# Tuning a Minibinder to a Pseudoalteromonas DUF6702 Family Protein

Target, possibly one domain of the protein: MNTKLLIMSLLFVSSSGVAHQLKSAKTTVHINRVNGHVEVLHRYYVHDVEHAAEVLFGTNTDIFTNMEAQKRFADYVSEHVHFKVAGGKRLSLVNLGTHIDGPFFIVYQETQSSGKHAIVSMQNRVLQDIWPEQINMVYFEEKNSIRSLHFDKGDDWLPIIFNEAR

Starting binder, 67 residues: MKEITPFRLYVALGNIKGFLQVQYYLLKNGQDDSGLSDEEKKEVRKKILFIIKIIKKMMKEVKKFMH

Predicted complex (target, then binder):
Amino acid sequence: MNTKLLIMSLLFVSSSGVAHQLKSAKTTVHINRVNGHVEVLHRYYVHDVEHAAEVLFGTNTDIFTNMEAQKRFADYVSEHVHFKVAGGKRLSLVNLGTHIDGPFFIVYQETQSSGKHAIVSMQNRVLQDIWPEQINMVYFEEKNSIRSLHFDKGDDWLPIIFNEAR
Amino acid sequence: MKEITPFRLYVALGNIKGFLQVQYYLLKNGQDDSGLSDEEKKEVRKKILFIIKIIKKMMKEVKKFMH
Repeated sequence: MNTKLLIMSLLFVSSSGVAHQLKSAKTTVHINRVNGHVEVLHRYYVHDVEHAAEVLFGTNTDIFTNMEAQKRFADYVSEHVHFKVAGGKRLSLVNLGTHIDGPFFIVYQETQSSGKHAIVSMQNRVLQDIWPEQINMVYFEEKNSIRSLHFDKGDDWLPIIFNEAR
Repeated sequence: MKEITPFRLYVALGNIKGFLQVQYYLLKNGQDDSGLSDEEKKEVRKKILFIIKIIKKMMKEVKKFMH
């Protein structure tokens, strides 16, 4: 057993233990002022995604070596995160990709169409069907401010006002 | 492809990095179907890590323009 393998094993064990106890995720939402697209970045702990993929897709699923499993997790995310705009319709988002960044699994999304988007509520239940204690933090980024929501068990649609700044 | 933006460039680089990461682990674990020798696989893995390092630096620079 070499030193690098031992260090990585220790980091994974620590991260796994902390991630299990914390059971949290971070999402950032930003409106591109040039084209009006809503840009969404989801950050999950990679160890949580490993476990979730085994629950959702089978006990032999390896997200590190299986691009389709990563895509399926992103599809699962898109099925559990929704935004409503003024007028009550859901915002149409597309998955743009995924990758692993250190201890985190990243999912990228963007609106299909440009134009003004006036988000009035959000739903975020990702991983809550697997761990009821999951807390999903969402940050809506504006030029001069950041507003946030957090979703725990029992939360459904939560109100927010997030518009393209003039 | 539509107009490139800093976000879309960041995502594109992230997707390239993600593909290379998967190939790295497949080669490392002997799960590839490449036909390469162990020596050739070691050489390819080293090149993959070097490219990933470059992509990480590029993504850091692009991120500065996303806000």

The site spans target strands bearing H37, E39, L96 to D101 and Y108 to E110, plus loop residues F64 and T65 and helical M67. The binder's first helix lies across it, from F7 and R8 near target E110 to Y25 and L26 at the loop. All structures and binding effects here are inferred by computation, not observed. Mutations always refer to the binder.

## Variant 1

Q: How do T5R, R8Y and Q21K fare together?

A: They rank far lower than the start. Y8 hydrogen-bonds to target E110 but gives up R8's salt bridge there and its hydrogen bond to target H37. K21 loses glutamine's bond to the target I100 backbone, while loop position 5 stays peripheral. Either loss could matter.

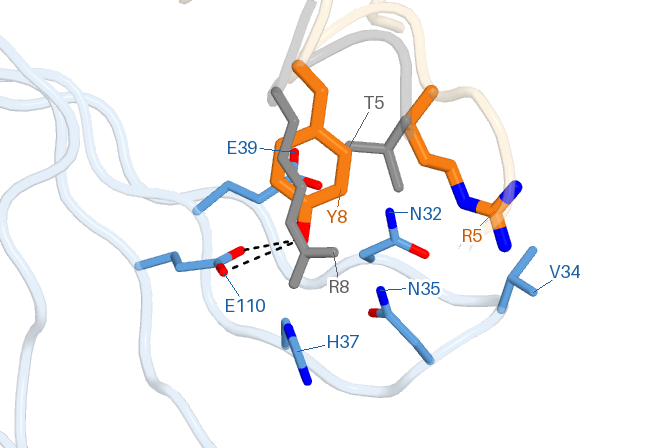
R8Y and T5R near target N32, H37 and E110, with old side chains gray, new ones orange and target residues blue. Here and below, any dashes link polar atoms that lie close in one sampled model; the text goes by what most predictions agree on, which may be fewer bonds.

## Variant 2

Q: What comes of T5L, R8A and L26F?

A: This variant is far inferior by the score. Alanine cannot reproduce R8's polar bonds, but the binder has no reliable placement, so contacts cannot identify the cause.

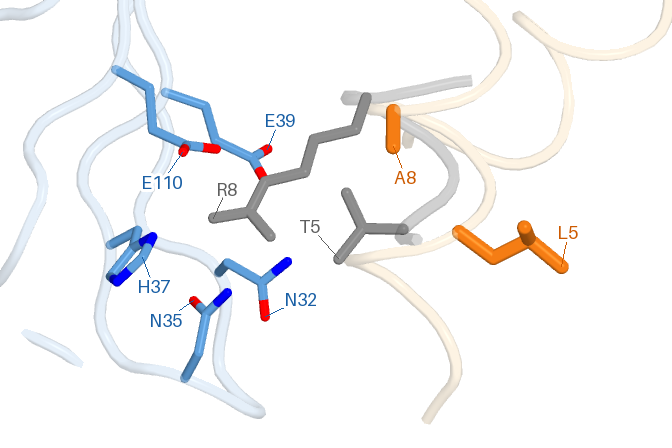
R8A and T5L with target N32, H37 and E110.

## Variant 3

Q: Where does F7M rank when combined with M59V and M66F in the second helix?

A: Far lower. F7 normally rests against target E39, L96 and E110, whereas both methionines only graze the target. Losing the ring is a plausible cause, though the new complex is too uncertain to interpret.

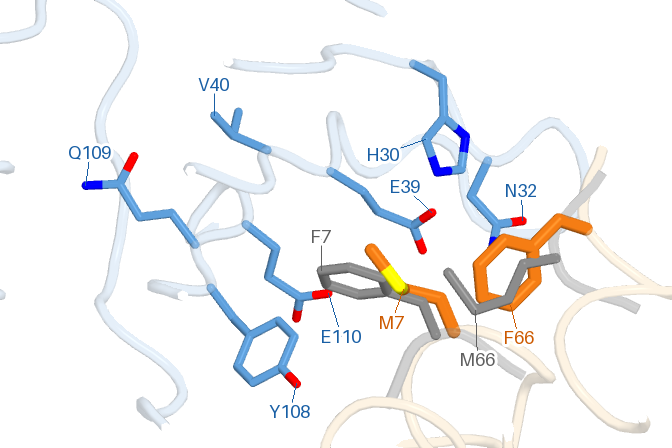
F7M and M66F with target H30, E39 and E110.

## Variant 4

Q: What do the larger side chains of V22M and Y25W do?

A: The ranking hardly moves. M22 keeps valine's contacts with target T65 and M67 and adds Q70, while W25 loses tyrosine's packing against target F64. The effects may cancel.

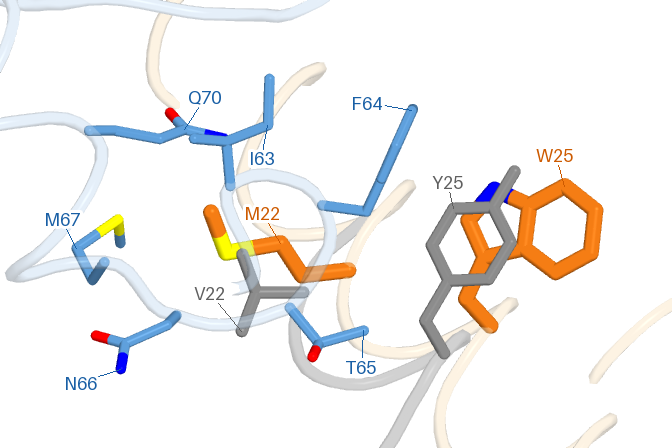
V22M and Y25W beside target F64, T65, M67 and Q70.

## Variant 5

Q: How does a variant with R8Y, F19L and Q31D compare?

A: It ranks lower. Y8 merely brushes target E110, without arginine's salt bridge or its bond to target H37. L19 sits closer against target M67, and loop residue D31 finds no lasting partner. Removing R8 is again a likely cost.

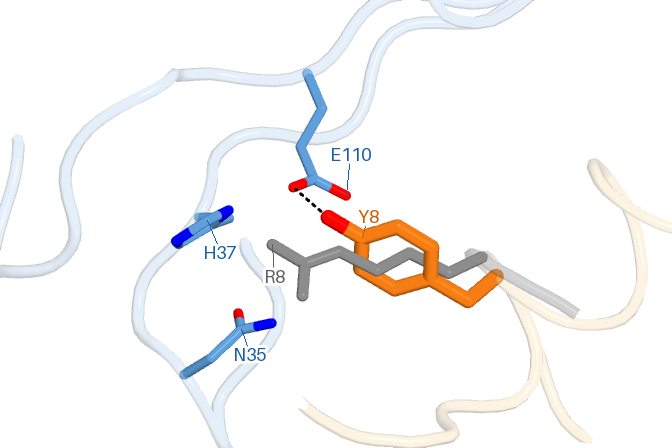
R8Y near target N35, H37 and E110.

## Variant 6

Q: What follows from F7L, F19H and M66S?

A: The result is far inferior by the score, with no dependable docked arrangement. Of the replaced residues, only F7 makes substantial contact, suggesting that leucine may not substitute for its aromatic ring.

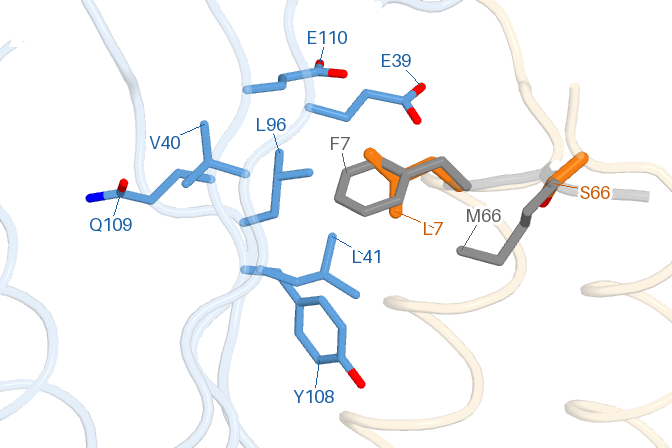
F7L and M66S with target E39, L96, Y108 and E110.

## Variant 7

Q: What is the effect of V11I and N29S?

A: The pair ranks lower. Like valine, I11 lies against target L96 and Y108, and position 29 still skims target T65. Binder H67 even gains packing with target H30, so the contacts leave the drop unexplained.

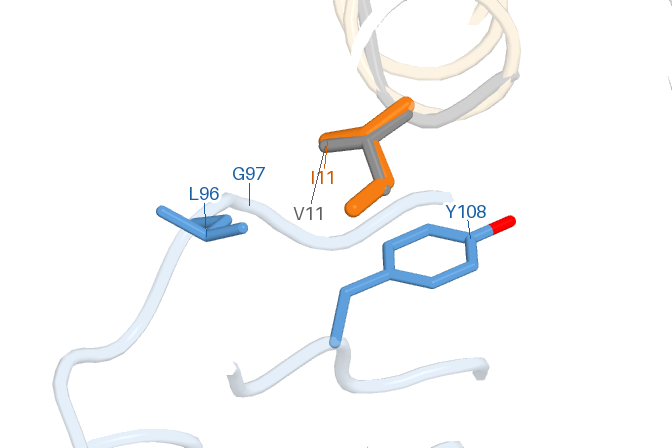
V11I beside target L96, G97 and Y108.

## Variant 8

Q: How does Y25N fare alone?

A: It ranks higher and becomes the running best. Where tyrosine leans on target F64, asparagine hydrogen-bonds to that residue's backbone. A short amide appears to suit the loop's available backbone group. Binder F7 also gains contact with target Q109.

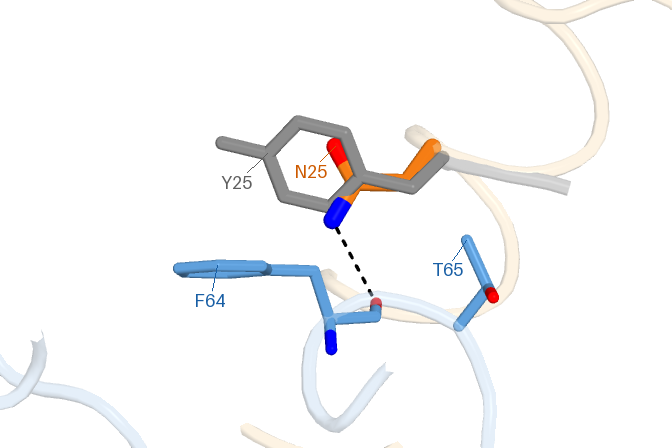
Y25N beside target F64 and T65.

## Variant 9

Q: With N25 in place, what do E3D, F19I and N29T do?

A: They leave the ranking about level. Positions 3 and 29 lose faint contacts with target N35 and T65, respectively, and position 19 still grazes target M67. These contacts seem to matter little, and the mutations are not kept.

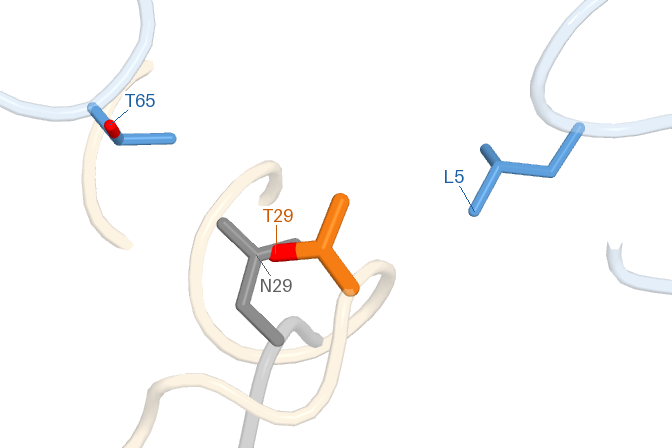
N29T with target L5 and T65.

## Variant 10

Q: What happens with Y10H and H67Y?

A: This variant is superior by the score, and both mutations carry forward. H10 retains packing against target Y108 and adds a hydrogen bond to it. Terminal Y67 rests on target H30, which histidine only brushes. Binder K17 also gains a bond to the target I100 backbone, while binder M59 replaces it against target H99. Neither mutation can be credited alone.

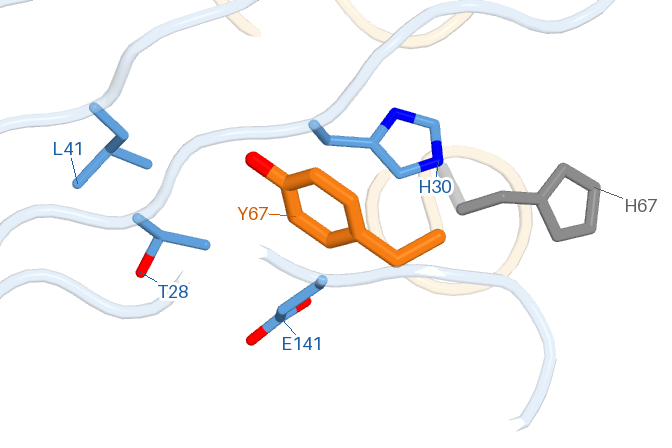
H67Y near target H30 and E141.

## Variant 11

Q: Where do L26K and the reversion Y67H place the design?

A: About level with the running best, which stays. Lysine contacts target T65 as leucine does, probably through its hydrocarbon stem. H67 loosens contact with target H30, while binder Q31 gains packing against target T65. Y67 thus seems dispensable here.

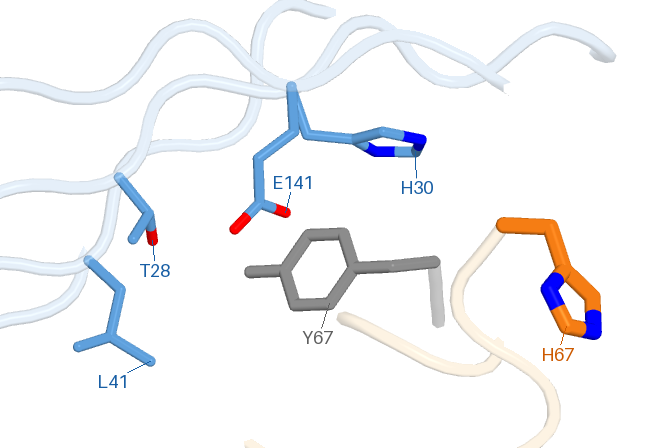
Y67H near target T28, H30 and E141.

## Variant 12

Q: What does N29R do on its own?

A: The rank is essentially unchanged, and N29 stays. Arginine turns a glancing contact with target T65 into packing and forms a salt bridge with target D62. Desolvating and ordering a long side chain may offset these gains.

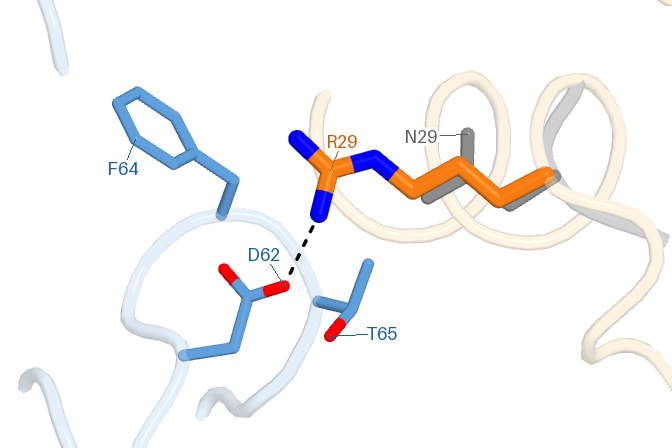
N29R near target D62, F64 and T65.

## Variant 13

Q: How do G18K, L26K and K56E fare together?

A: They rank higher, giving a new running best. Glycine offers almost no contact, whereas K18 lies against target M67, Q70, T98 and H99. K26 keeps contact with target T65, and binder K17, F19 and Q31 gain packing. Position 56, previously without a stable partner, now puts a negative charge near target D101. Filling the space at 18 plausibly outweighs that repulsion, but its effect is not isolated.

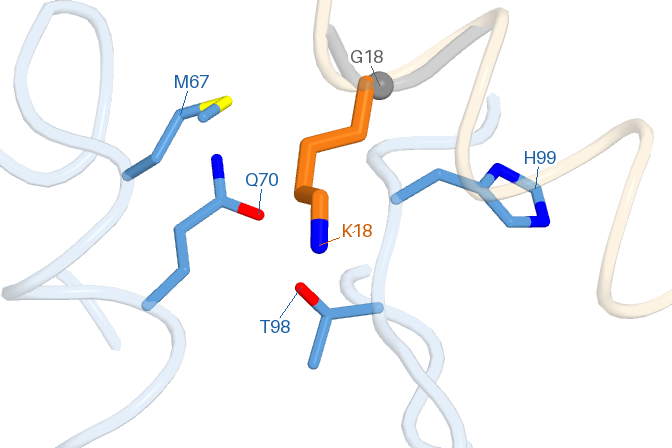
G18K among target M67, Q70, T98 and H99.

## Variant 14

Q: What results from adding Q21Y and Y67H?

A: By the score, the variant is far inferior. Y21 loses both the packing and the backbone bond at target I100, and binder N15 loses its bond to the target T98 backbone. Position 67 is now marginal with either residue, making Q21Y the likelier cause.

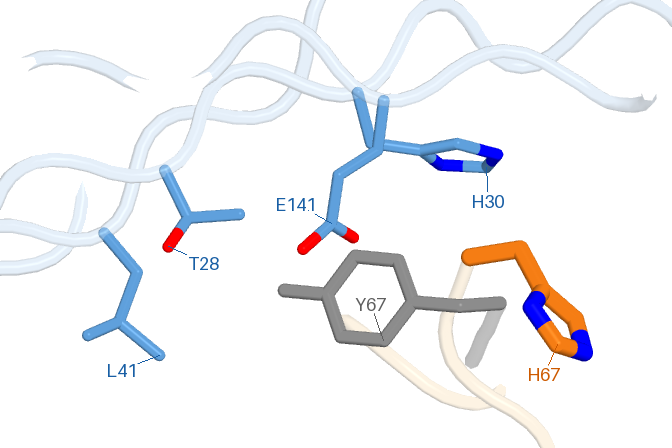
Y67H with target H30, L41 and E141.

## Variant 15

Q: How do K18E and Q21K compare with the running best?

A: They rank far lower. E18 stays packed and adds hydrogen bonds to target Q70 and the I100 backbone. K21 keeps the bond to target I100 but loses the packing, and binder N15 and K17 lose backbone bonds to target T98 and I100, respectively. Those losses, or the changed charges, may outweigh the gains.

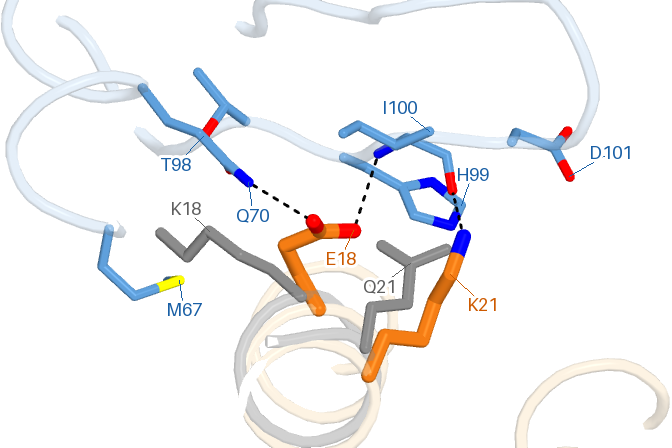
K18E and Q21K near target Q70, H99, I100 and D101.

## Variant 16

Q: What does F7D do alone?

A: It makes the design far inferior by the score, and no convincing complex emerges. In the running best, F7 nestles against target E39, Y108, Q109 and E110. Aspartate removes the ring and would bring a negative charge near two glutamates, both probably costly.

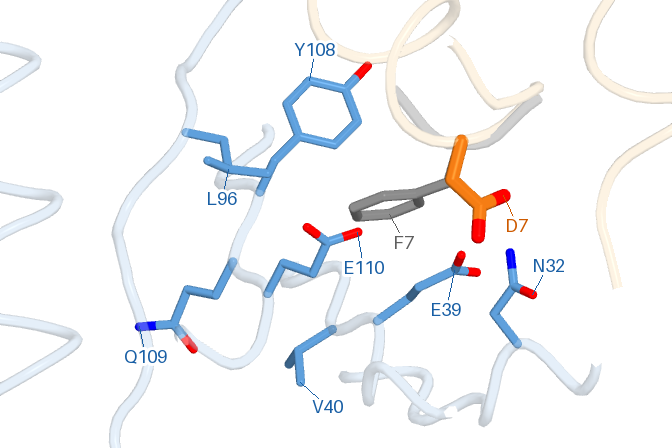
F7D, overlaid on the earlier design's pose, near target E39, Y108, Q109 and E110.

## Variant 17

Q: What comes of K18N with Y67H?

A: It roughly ties with the running best and is not adopted. N18 keeps packing against target T98 and H99 and hydrogen-bonds to Q70, but loses lysine's packing against target M67. H67 gains a bond to target E141. A positive charge at 18 appears unnecessary in this combination.

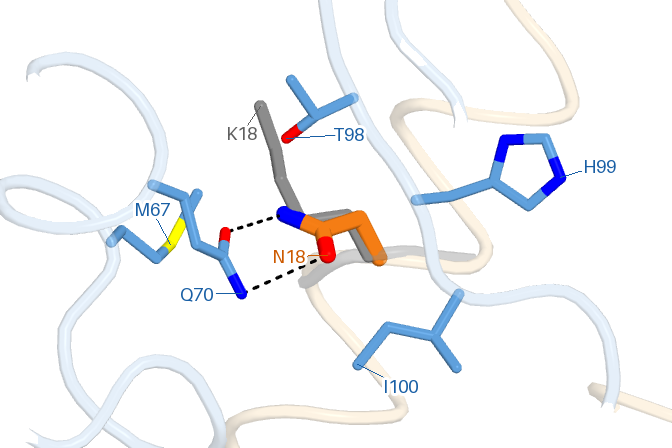
K18N among target M67, Q70, T98 and H99.

## The final design

The overall best carries Y10H, G18K, Y25N, L26K, K56E and H67Y. It ranks far higher than the start, and its interface is predicted with confidence.

Final binder: MKEITPFRLHVALGNIKKFLQVQYNKLKNGQDDSGLSDEEKKEVRKKILFIIKIIEKMMKEVKKFMY

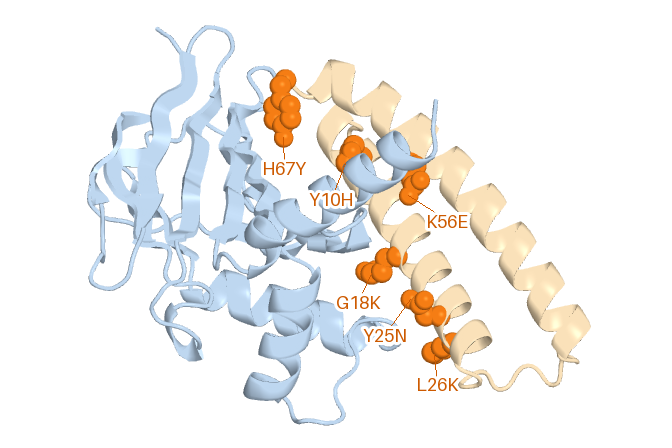
The final complex, with the target pale blue, the binder pale orange and side chains that differ from the start as orange spheres.

## What this target wants

The predictions favor a helix with aromatic F7 beside target E39 and Y108 to E110, R8 bonding to target H37 and E110, and Q21 both packing against and hydrogen-bonding to target I100. Every variant replacing one of these ranks lower, although only position 7 is tested alone.

They also favor amides that reach target backbone, with N15 at target L96 and T98 and, most clearly, N25 at target F64. Binder V11 supplies compact nonpolar packing, and K17 pairs with target D101. Combined mutations support a hydrogen-bonding ring at 10 and a side chain such as lysine or asparagine at 18. Binder positions 26 and 67 appear more tolerant.

For predicted binding, avoid replacing F7, R8 or Q21, and be cautious with an acid at 18. An extra salt bridge at the rim, as at binder position 29, need not bring any gain.